# Antibody Fv mutants against an Xre-like antitoxin domain

The target is an antitoxin Xre-like helix-turn-helix domain-containing protein from Gammaproteobacteria.

Target sequence: MQALAQLDPKTVLSKALLNAGKDLGLTQAEVGAVIGRNRTRLRDGIDPASKEGELALLLIRLHRSLFALTGGQGPDMKHFMATPNHLSLGVPKEQIGSVQGLVKMVNLLDGLRGKI

Starting Fv, numbered sequentially along each chain: VH: QVQLVQSGAEVKKPGASVKVSCKASGYTFAQYSINWMRQAPGQGLEWMGWIVSLNGNTKYADKFQGRVTFTLDTSISTAYMELSRLRSDDTAVYYCARQSNIPLMLIDYWGQGTLVTVSS VL: DVVMTQSPLSLPVTLGQPASISCRSSQSLVDSSGNTYLHWYLQKPGQSPQLLIYKVSNRASGVPDRFSGSGSGTDFTLKISRVEAEDVGVYYCMQNTVISATFGQGTKLEIK

The two are predicted to dock like this:
Amino acid sequence: MQALAQLDPKTVLSKALLNAGKDLGLTQAEVGAVIGRNRTRLRDGIDPASKEGELALLLIRLHRSLFALTGGQGPDMKHFMATPNHLSLGVPKEQIGSVQGLVKMVNLLDGLRGKI
Amino acid sequence: QVQLVQSGAEVKKPGASVKVSCKASGYTFAQYSINWMRQAPGQGLEWMGWIVSLNGNTKYADKFQGRVTFTLDTSISTAYMELSRLRSDDTAVYYCARQSNIPLMLIDYWGQGTLVTVSS
Amino acid sequence: DVVMTQSPLSLPVTLGQPASISCRSSQSLVDSSGNTYLHWYLQKPGQSPQLLIYKVSNRASGVPDRFSGSGSGTDFTLKISRVEAEDVGVYYCMQNTVISATFGQGTKLEIK
Repeated sequence: MQALAQLDPKTVLSKALLNAGKDLGLTQAEVGAVIGRNRTRLRDGIDPASKEGELALLLIRLHRSLFALTGGQGPDMKHFMATPNHLSLGVPKEQIGSVQGLVKMVNLLDGLRGKI
Repeated sequence: QVQLVQSGAEVKKPGASVKVSCKASGYTFAQYSINWMRQAPGQGLEWMGWIVSLNGNTKYADKFQGRVTFTLDTSISTAYMELSRLRSDDTAVYYCARQSNIPLMLIDYWGQGTLVTVSS
Repeated sequence: DVVMTQSPLSLPVTLGQPASISCRSSQSLVDSSGNTYLHWYLQKPGQSPQLLIYKVSNRASGVPDRFSGSGSGTDFTLKISRVEAEDVGVYYCMQNTVISATFGQGTKLEIK
């Protein structure tokens, strides 16, 4: 007999973050730099109400917006993140390494989708 | 349906400036960029640059840097190209075209073209 | 800058016969993710250019299946399996990057 698995919000956020990073073509070091956490702790659960959690939710939001804009095409998402583009005037995966860059990128992608 | 409607033909003297308009309809203007190309009589297509409708970022081809300016009026979904210090070899049909920003930056719909004739 | 070279520059074809147009780039157009941003445009007489093929082989909306694109790296081909009268015009290959867009010289397809 197995106990029912409990859904831990911190573990759910951690897994969602790692999945978003993978789809975007980010290394775990790059994902860690985005949220301000060492790569070895990315699986340790992330409190959604913490500053790390807020940054994680922003990266997940970035992933969802880019997913919608590319029709879910993995190579297109990775290309966008890794290549200079005229929308942001730089390389997105480098730009999201700062809080200001992450917020700007989320706002740009949401603007392209007509959100906000 | 997507449309790009350009301003009418212009005749200019050398040394003057020309401003061509490109009014977009049938899509969300802010979601795309506008590219500008030209085609001299009997010749191929030449890229002049782009402007991002969302934020006004521009890129000008090196050949035109310093002579061309792209602007927007987002309230009427219109892009403008101004070319200054005109020469006779600027005689061409000028095109605007829509470009997606993600993922391909694909140029898909073109305006009808604007003939600019530069003669003394 | 990337230089795009088309051949032939003039292509007279008998109606109903196949046609083939070559495009060569001065450098590889394949990115690190395996995407190739090579496109084909048709400019019919008196008209503005229209998108025909994007990303080497994908037909744009409304383009008949007698048009096909192929190639990789630096060498690309546009084929028309059976030329029709409406196919007359100038065909351009084009690459685009964040930095610039570059067109080939054009191939004028005519019915002989």

All structures and binding effects here are computed predictions rather than experimental measurements.

Mutant 1. The predicted effect on binding of arginine in place of VH Gln31 and proline in place of VH Leu104, judged against the starting template, is a large improvement. Arginine keeps the hydrogen bond to the target Leu112 backbone and adds packing there. The new proline only grazes target Asp76 but may stiffen its loop, since neighbouring VH Pro103 now reaches target His79 and Phe80. This mutant becomes the template.

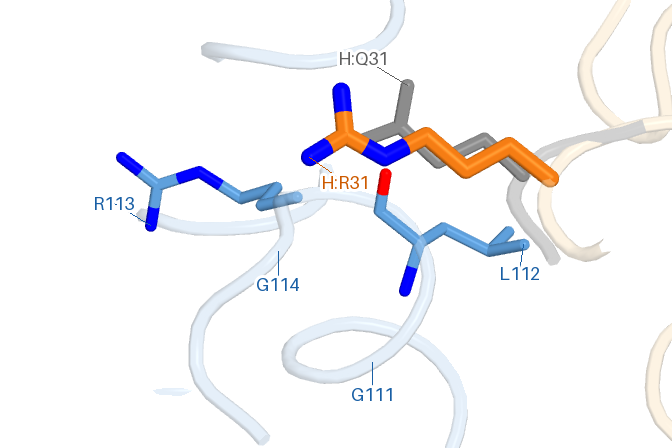
Arginine (new, orange) in place of VH Gln31 (old, gray), beside target Gly111 through Gly114 (blue). Dashes in these pictures mark polar contacts in a single prediction; the text goes by what most predictions agree on, which may be fewer bonds.

Mutant 2. With isoleucine in place of VH Arg31, methionine in place of VH Leu54 and asparagine in place of VL Ile99, predicted affinity decreases sharply. No reliable complex emerges, so the new contacts are unknown. Isoleucine's side chain cannot hydrogen-bond to the target Leu112 backbone, and polar asparagine may pack poorly against target His86.

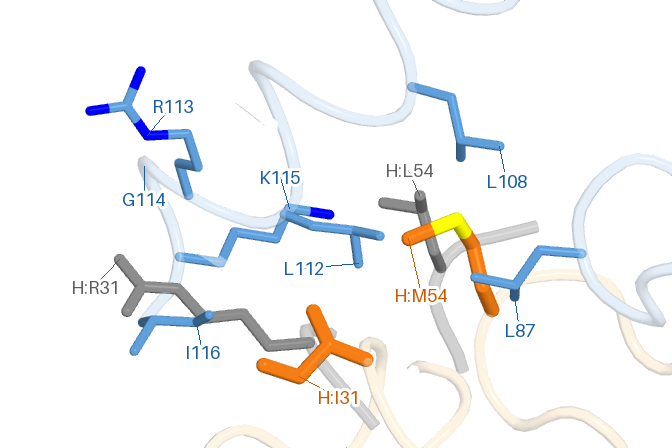
Isoleucine in place of VH Arg31 and methionine in place of VH Leu54, near target Leu108 and Leu112.

Mutant 3. The computed effect on binding of aspartate in place of VH Asn57 and leucine in place of VL Tyr37 is strongly negative. The binding geometry is uncertain, but both mutations remove hydrogen-bond donors. In the template, asparagine bonds to the target backbone at His86 and Leu87, and tyrosine to target Asp76.

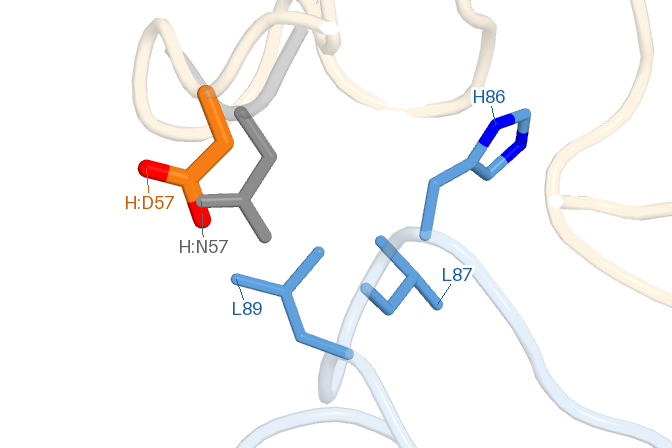
Aspartate in place of VH Asn57, near target His86, Leu87 and Leu89.

Mutant 4. With histidine in place of VH Arg31, alanine in place of VL Ser33 and leucine in place of VL Ile99, affinity in silico improves over the template. Histidine keeps the target Leu112 contacts, adding a bond to the Gly114 backbone and packing against Arg113. Leucine extends its reach from target His86 to Pro84 and Asn85, while alanine stays against target Lys78. The broader coverage may explain the gain. All three mutations enter the template.

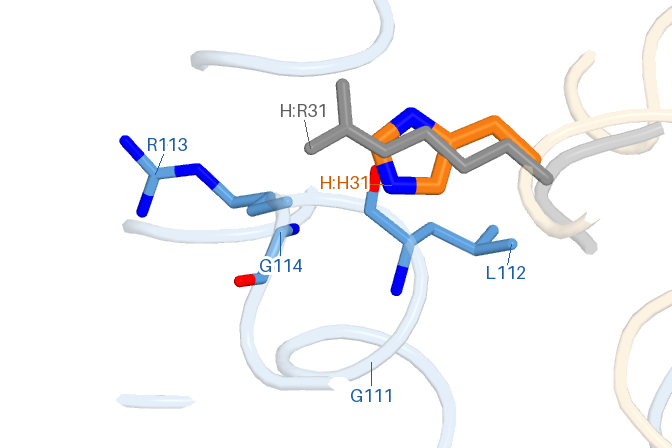
Histidine in place of VH Arg31, beside target Gly111 through Gly114.

Mutant 5. The predicted effect on binding of proline in place of VH His31, leucine in place of VH Val52 and isoleucine in place of VL Leu99 is a large reduction. Proline loses histidine's bonds to the target backbone, and isoleucine gives up target Pro84 and Asn85. Leucine reaches target Leu87 but may crowd that loop, as VH Trp50, Asn55 and Asn57 all lose hydrogen bonds to it.

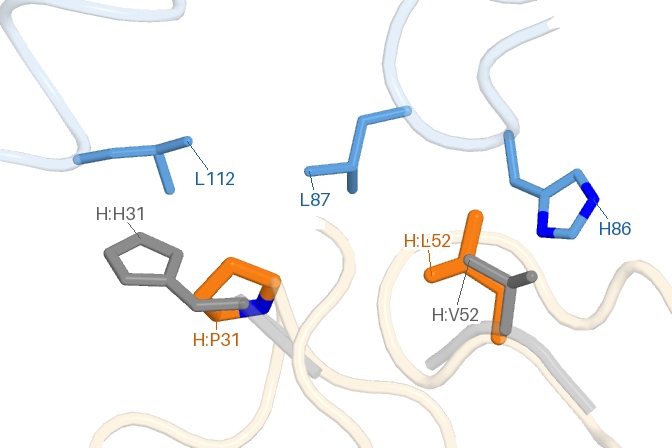
Proline in place of VH His31 and leucine in place of VH Val52, near target His86, Leu87 and Leu112, with the template overlaid on the new pose.

Mutant 6. With alanine in place of VH Val52 and threonine in place of VL Val98, predicted affinity increases. Neither new side chain makes much contact. However, VH Ser33 takes over from VH Gln99 in bonding to target His86, VH Leu54 settles against target Leu87, and the VL Thr97 backbone bonds to target His79. The smaller alanine may give its neighbours room. Both mutations join the template.

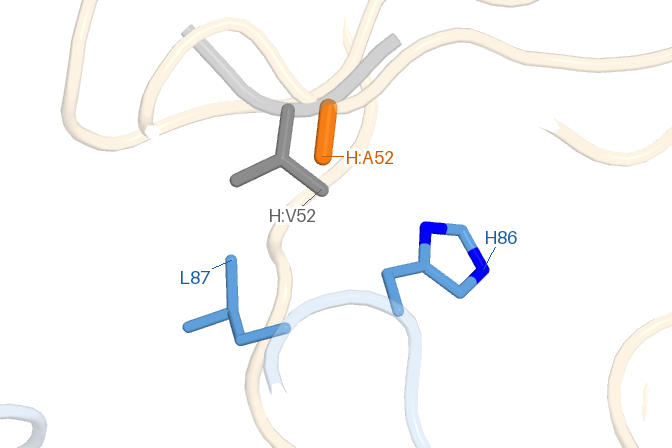
Alanine in place of VH Val52, beside target His86 and Leu87.

Mutant 7. The modelled effect on binding of alanine in place of VH Asn101 and serine in place of both VH Pro104 and VL Ala33 is strongly negative. The new alanine retains target Leu87, but the VL serine loses close packing against target Pro75 and Lys78. VH Pro103 leaves target His79 and Phe80, reversing its gains in mutant 1 and again suggesting that VH Pro104 shapes the loop.

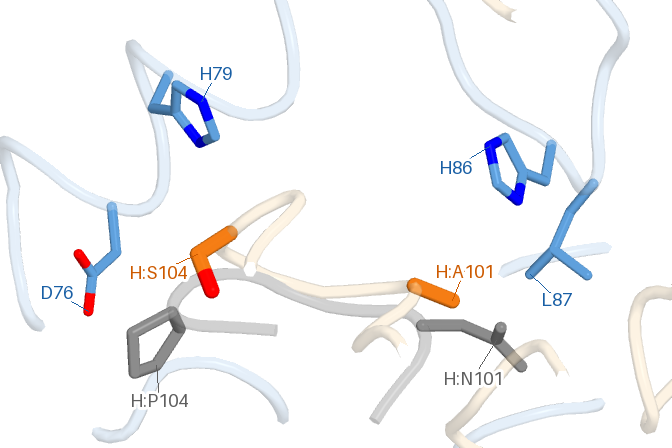
Alanine in place of VH Asn101 and serine in place of VH Pro104, near target Asp76, His79 and Leu87.

Mutant 8. With isoleucine in place of VL Tyr37 and lysine in place of VL Leu99, computed affinity declines steeply. Neither replacement holds a stable contact, whereas tyrosine engages target Asp76 and His79, and leucine covers target Pro84 and Asn85. The Fv shifts, perhaps for lack of these supports, and VH Ile102 loses target Phe80 and Leu112.

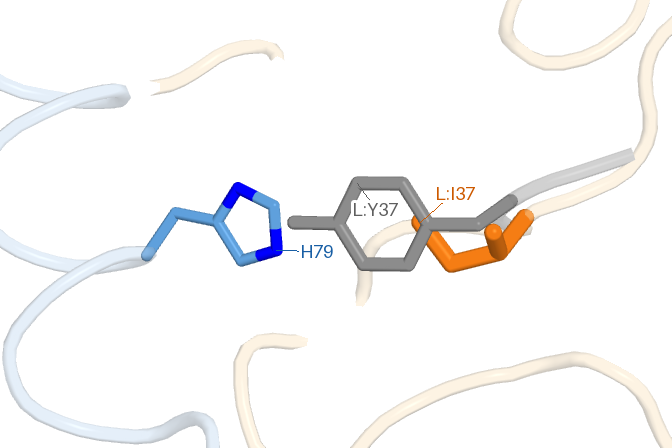
Isoleucine in place of VL Tyr37, near target His79, with the template overlaid on the new pose.

Mutant 9. The predicted effect on binding of tyrosine in place of VH Gln99, lysine in place of VH Pro103 and serine in place of VL Tyr37 is about neutral. Serine loses the bond to target Asp76, but lysine forms a salt bridge there and bonds to the target Thr70 backbone. The new tyrosine rests against target His86. Gains and losses plausibly cancel, and the template is unchanged.

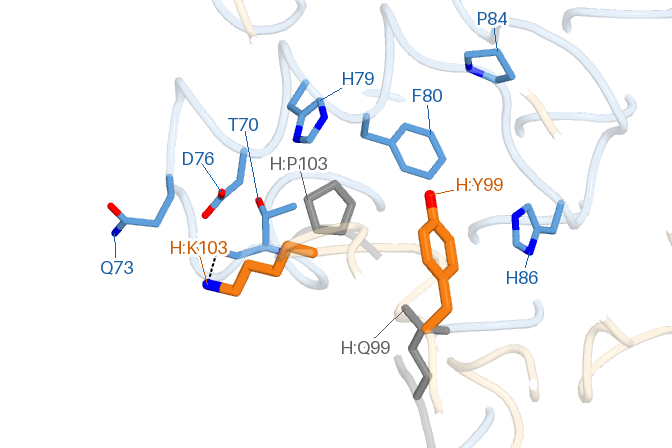
Lysine in place of VH Pro103 and tyrosine in place of VH Gln99, near target Thr70, Asp76 and His86.

Mutant 10. With histidine in place of VH Trp50 and isoleucine in place of VH Asn57, predicted affinity decreases greatly. Packing against target His86 and Leu89 survives, but both positions lose their hydrogen bonds to that loop. VH Asn101 gains a bond to target His86, apparently too little to compensate.

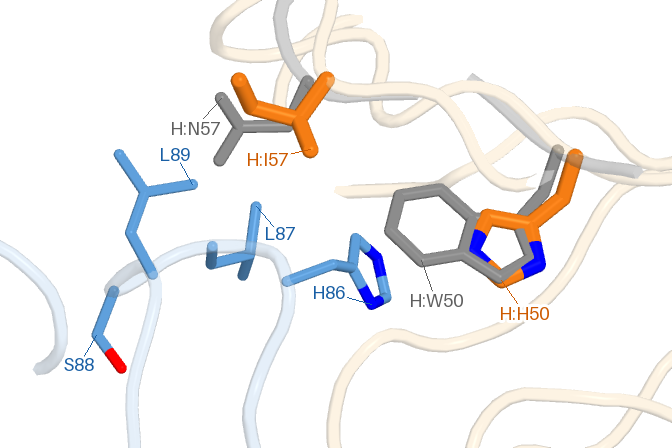
Histidine in place of VH Trp50 and isoleucine in place of VH Asn57, beside target His86 through Leu89.

Mutant 11. The computed effect on binding of leucine in place of both VH Ala52 and VL Tyr37, with valine in place of VH Pro103, is strongly negative. The Fv moves, valine trades target His79 and Phe80 for Thr70, and VL Leu37 cannot bond to target Asp76. As in mutant 5, VH Leu52 lies against target His86 and Leu87 while VH Asn55 and Asn57 lose hydrogen bonds, consistent with crowding.

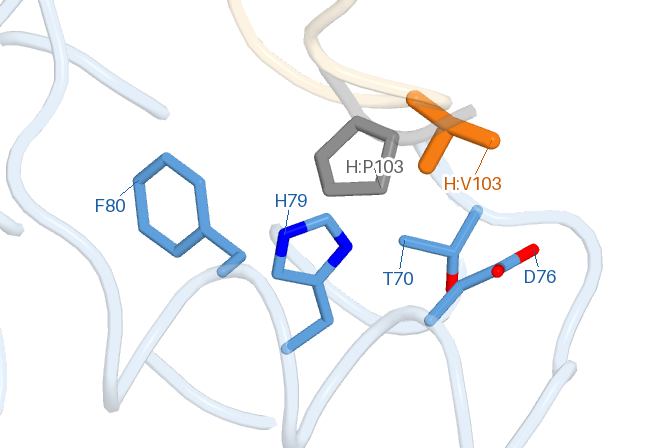
Valine in place of VH Pro103, near target Thr70, Asp76, His79 and Phe80.

Mutant 12. With asparagine in place of VH Trp50 and isoleucine in place of VH Asn57, affinity in silico falls far below the template's. The short asparagine only brushes target His86, and isoleucine again supplies packing without hydrogen bonds. Mutant 10 also changes both positions, so their contributions remain inseparable.

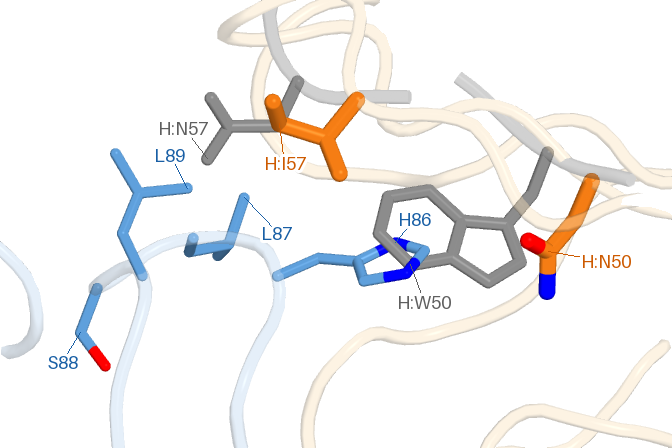
Asparagine in place of VH Trp50 and isoleucine in place of VH Asn57, beside target His86 through Leu89.

Mutant 13. The predicted effect on binding of glutamine in place of VH Trp50, leucine in place of VH Ile102 and threonine in place of VL Asp31 is a reduction. Glutamine preserves the bond to target His86. Leucine stays in the target's hydrophobic patch, exchanging Leu112 for Leu66 and Leu109. The cost may lie partly in lost hydrogen bonds, including aspartate's to target His79.

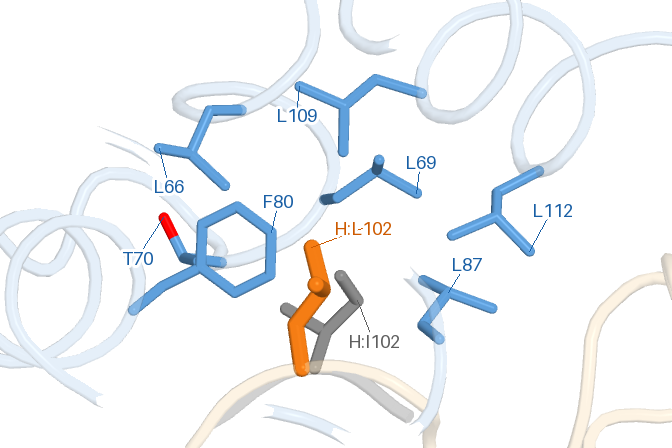
Leucine in place of VH Ile102, among target Leu66, Leu69, Phe80, Leu109 and Leu112.

Mutant 14. With tyrosine in place of VH Ser33 and serine in place of VH Ile102, modelled affinity decreases sharply. No dependable structure is available to explain this. Small, polar serine probably cannot replace isoleucine against target Leu69, Thr70, Phe80 and Leu112, and tyrosine may be too bulky beside target His86.

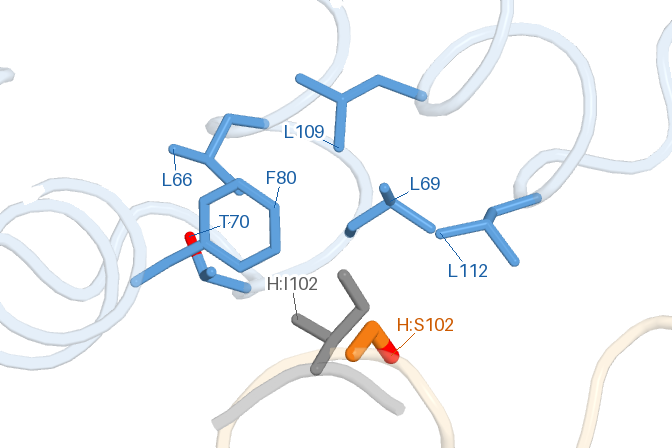
Serine in place of VH Ile102, near target Leu69, Thr70, Phe80 and Leu112.

Mutant 15. The predicted effect on binding of glutamine in place of VH His31 and serine in place of VL Ala33 is strongly negative. Both restore starting residues. Glutamine bonds to the target backbone at Leu112, whereas the current template's histidine uses Gly111. Serine gives up packing against target Pro75 and Lys78, as in mutant 7, and VH Ile102 loses target Phe80. Reduced packing may underlie the drop.

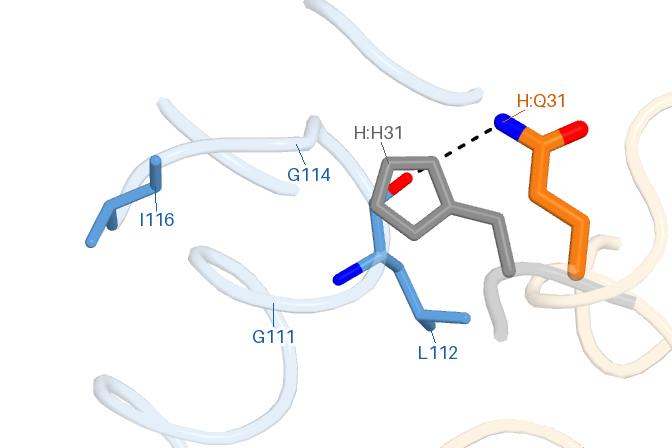
Glutamine in place of VH His31, near target Gly111, Leu112 and Gly114.

Mutant 16. With leucine in place of both VH Asn101 and VL Tyr37, and isoleucine in place of VL Thr97, computed affinity declines. VH Leu101 adds contact with target His86 and Leu112, but VH Ile102 loses target Phe80 and Leu112. Hydrogen bonds from VL position 37 to target Asp76 and from VL positions 31 and 97 to target His79 disappear, probably outweighing the new packing.

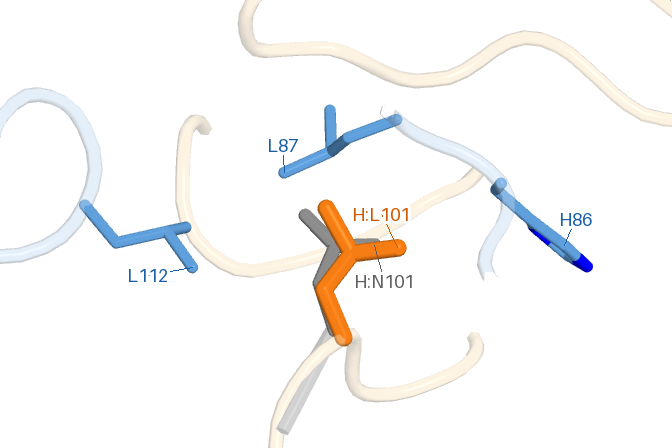
Leucine in place of VH Asn101, beside target His86, Leu87 and Leu112.

The best design is mutant 6, which accumulates VH His31, Ala52 and Pro104 with VL Ala33, Thr98 and Leu99. Its interface is confidently modelled, and its predicted binding is far better than the starting Fv's.

Final sequence: VH: QVQLVQSGAEVKKPGASVKVSCKASGYTFAHYSINWMRQAPGQGLEWMGWIASLNGNTKYADKFQGRVTFTLDTSISTAYMELSRLRSDDTAVYYCARQSNIPPMLIDYWGQGTLVTVSS VL: DVVMTQSPLSLPVTLGQPASISCRSSQSLVDSAGNTYLHWYLQKPGQSPQLLIYKVSNRASGVPDRFSGSGSGTDFTLKISRVEAEDVGVYYCMQNTTLSATFGQGTKLEIK

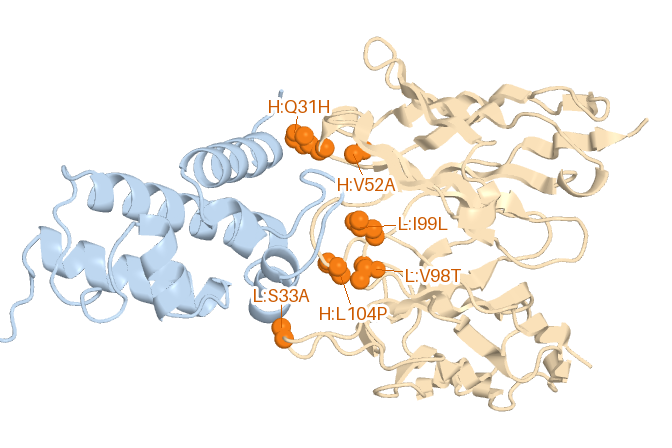
The final complex, with the target pale blue, the Fv pale orange and side chains that differ from the start as orange spheres.

Because mutations always come in groups, preferences at single positions are inferences. The predictions favor a branched hydrophobic residue at VH 102 against target Leu69, Phe80 and Leu112, with VH Pro103 and Pro104 shaping the adjoining loop. At target His86 and Leu87, they favor hydrogen bonds from VH Ser33, Trp50, Asn55 and Asn57, around a small residue at VH 52. Histidine at VH 31 suits the target backbone near Leu112.

On VL, they favor polar Asp31 and Tyr37 facing target His79 and Asp76, with VL Lys55 supplying a salt bridge to the latter. VL Ala33 suits target Pro75 and Lys78, and VL Leu99 suits target Pro84 and Asn85. They disfavor bulk at VH 52, serine at VH 102 or VL 33, and trading hydrogen-bonding side chains for aliphatic ones. Loss of VL Tyr37 is tolerated only in the mutant that gives target Asp76 a new charged partner.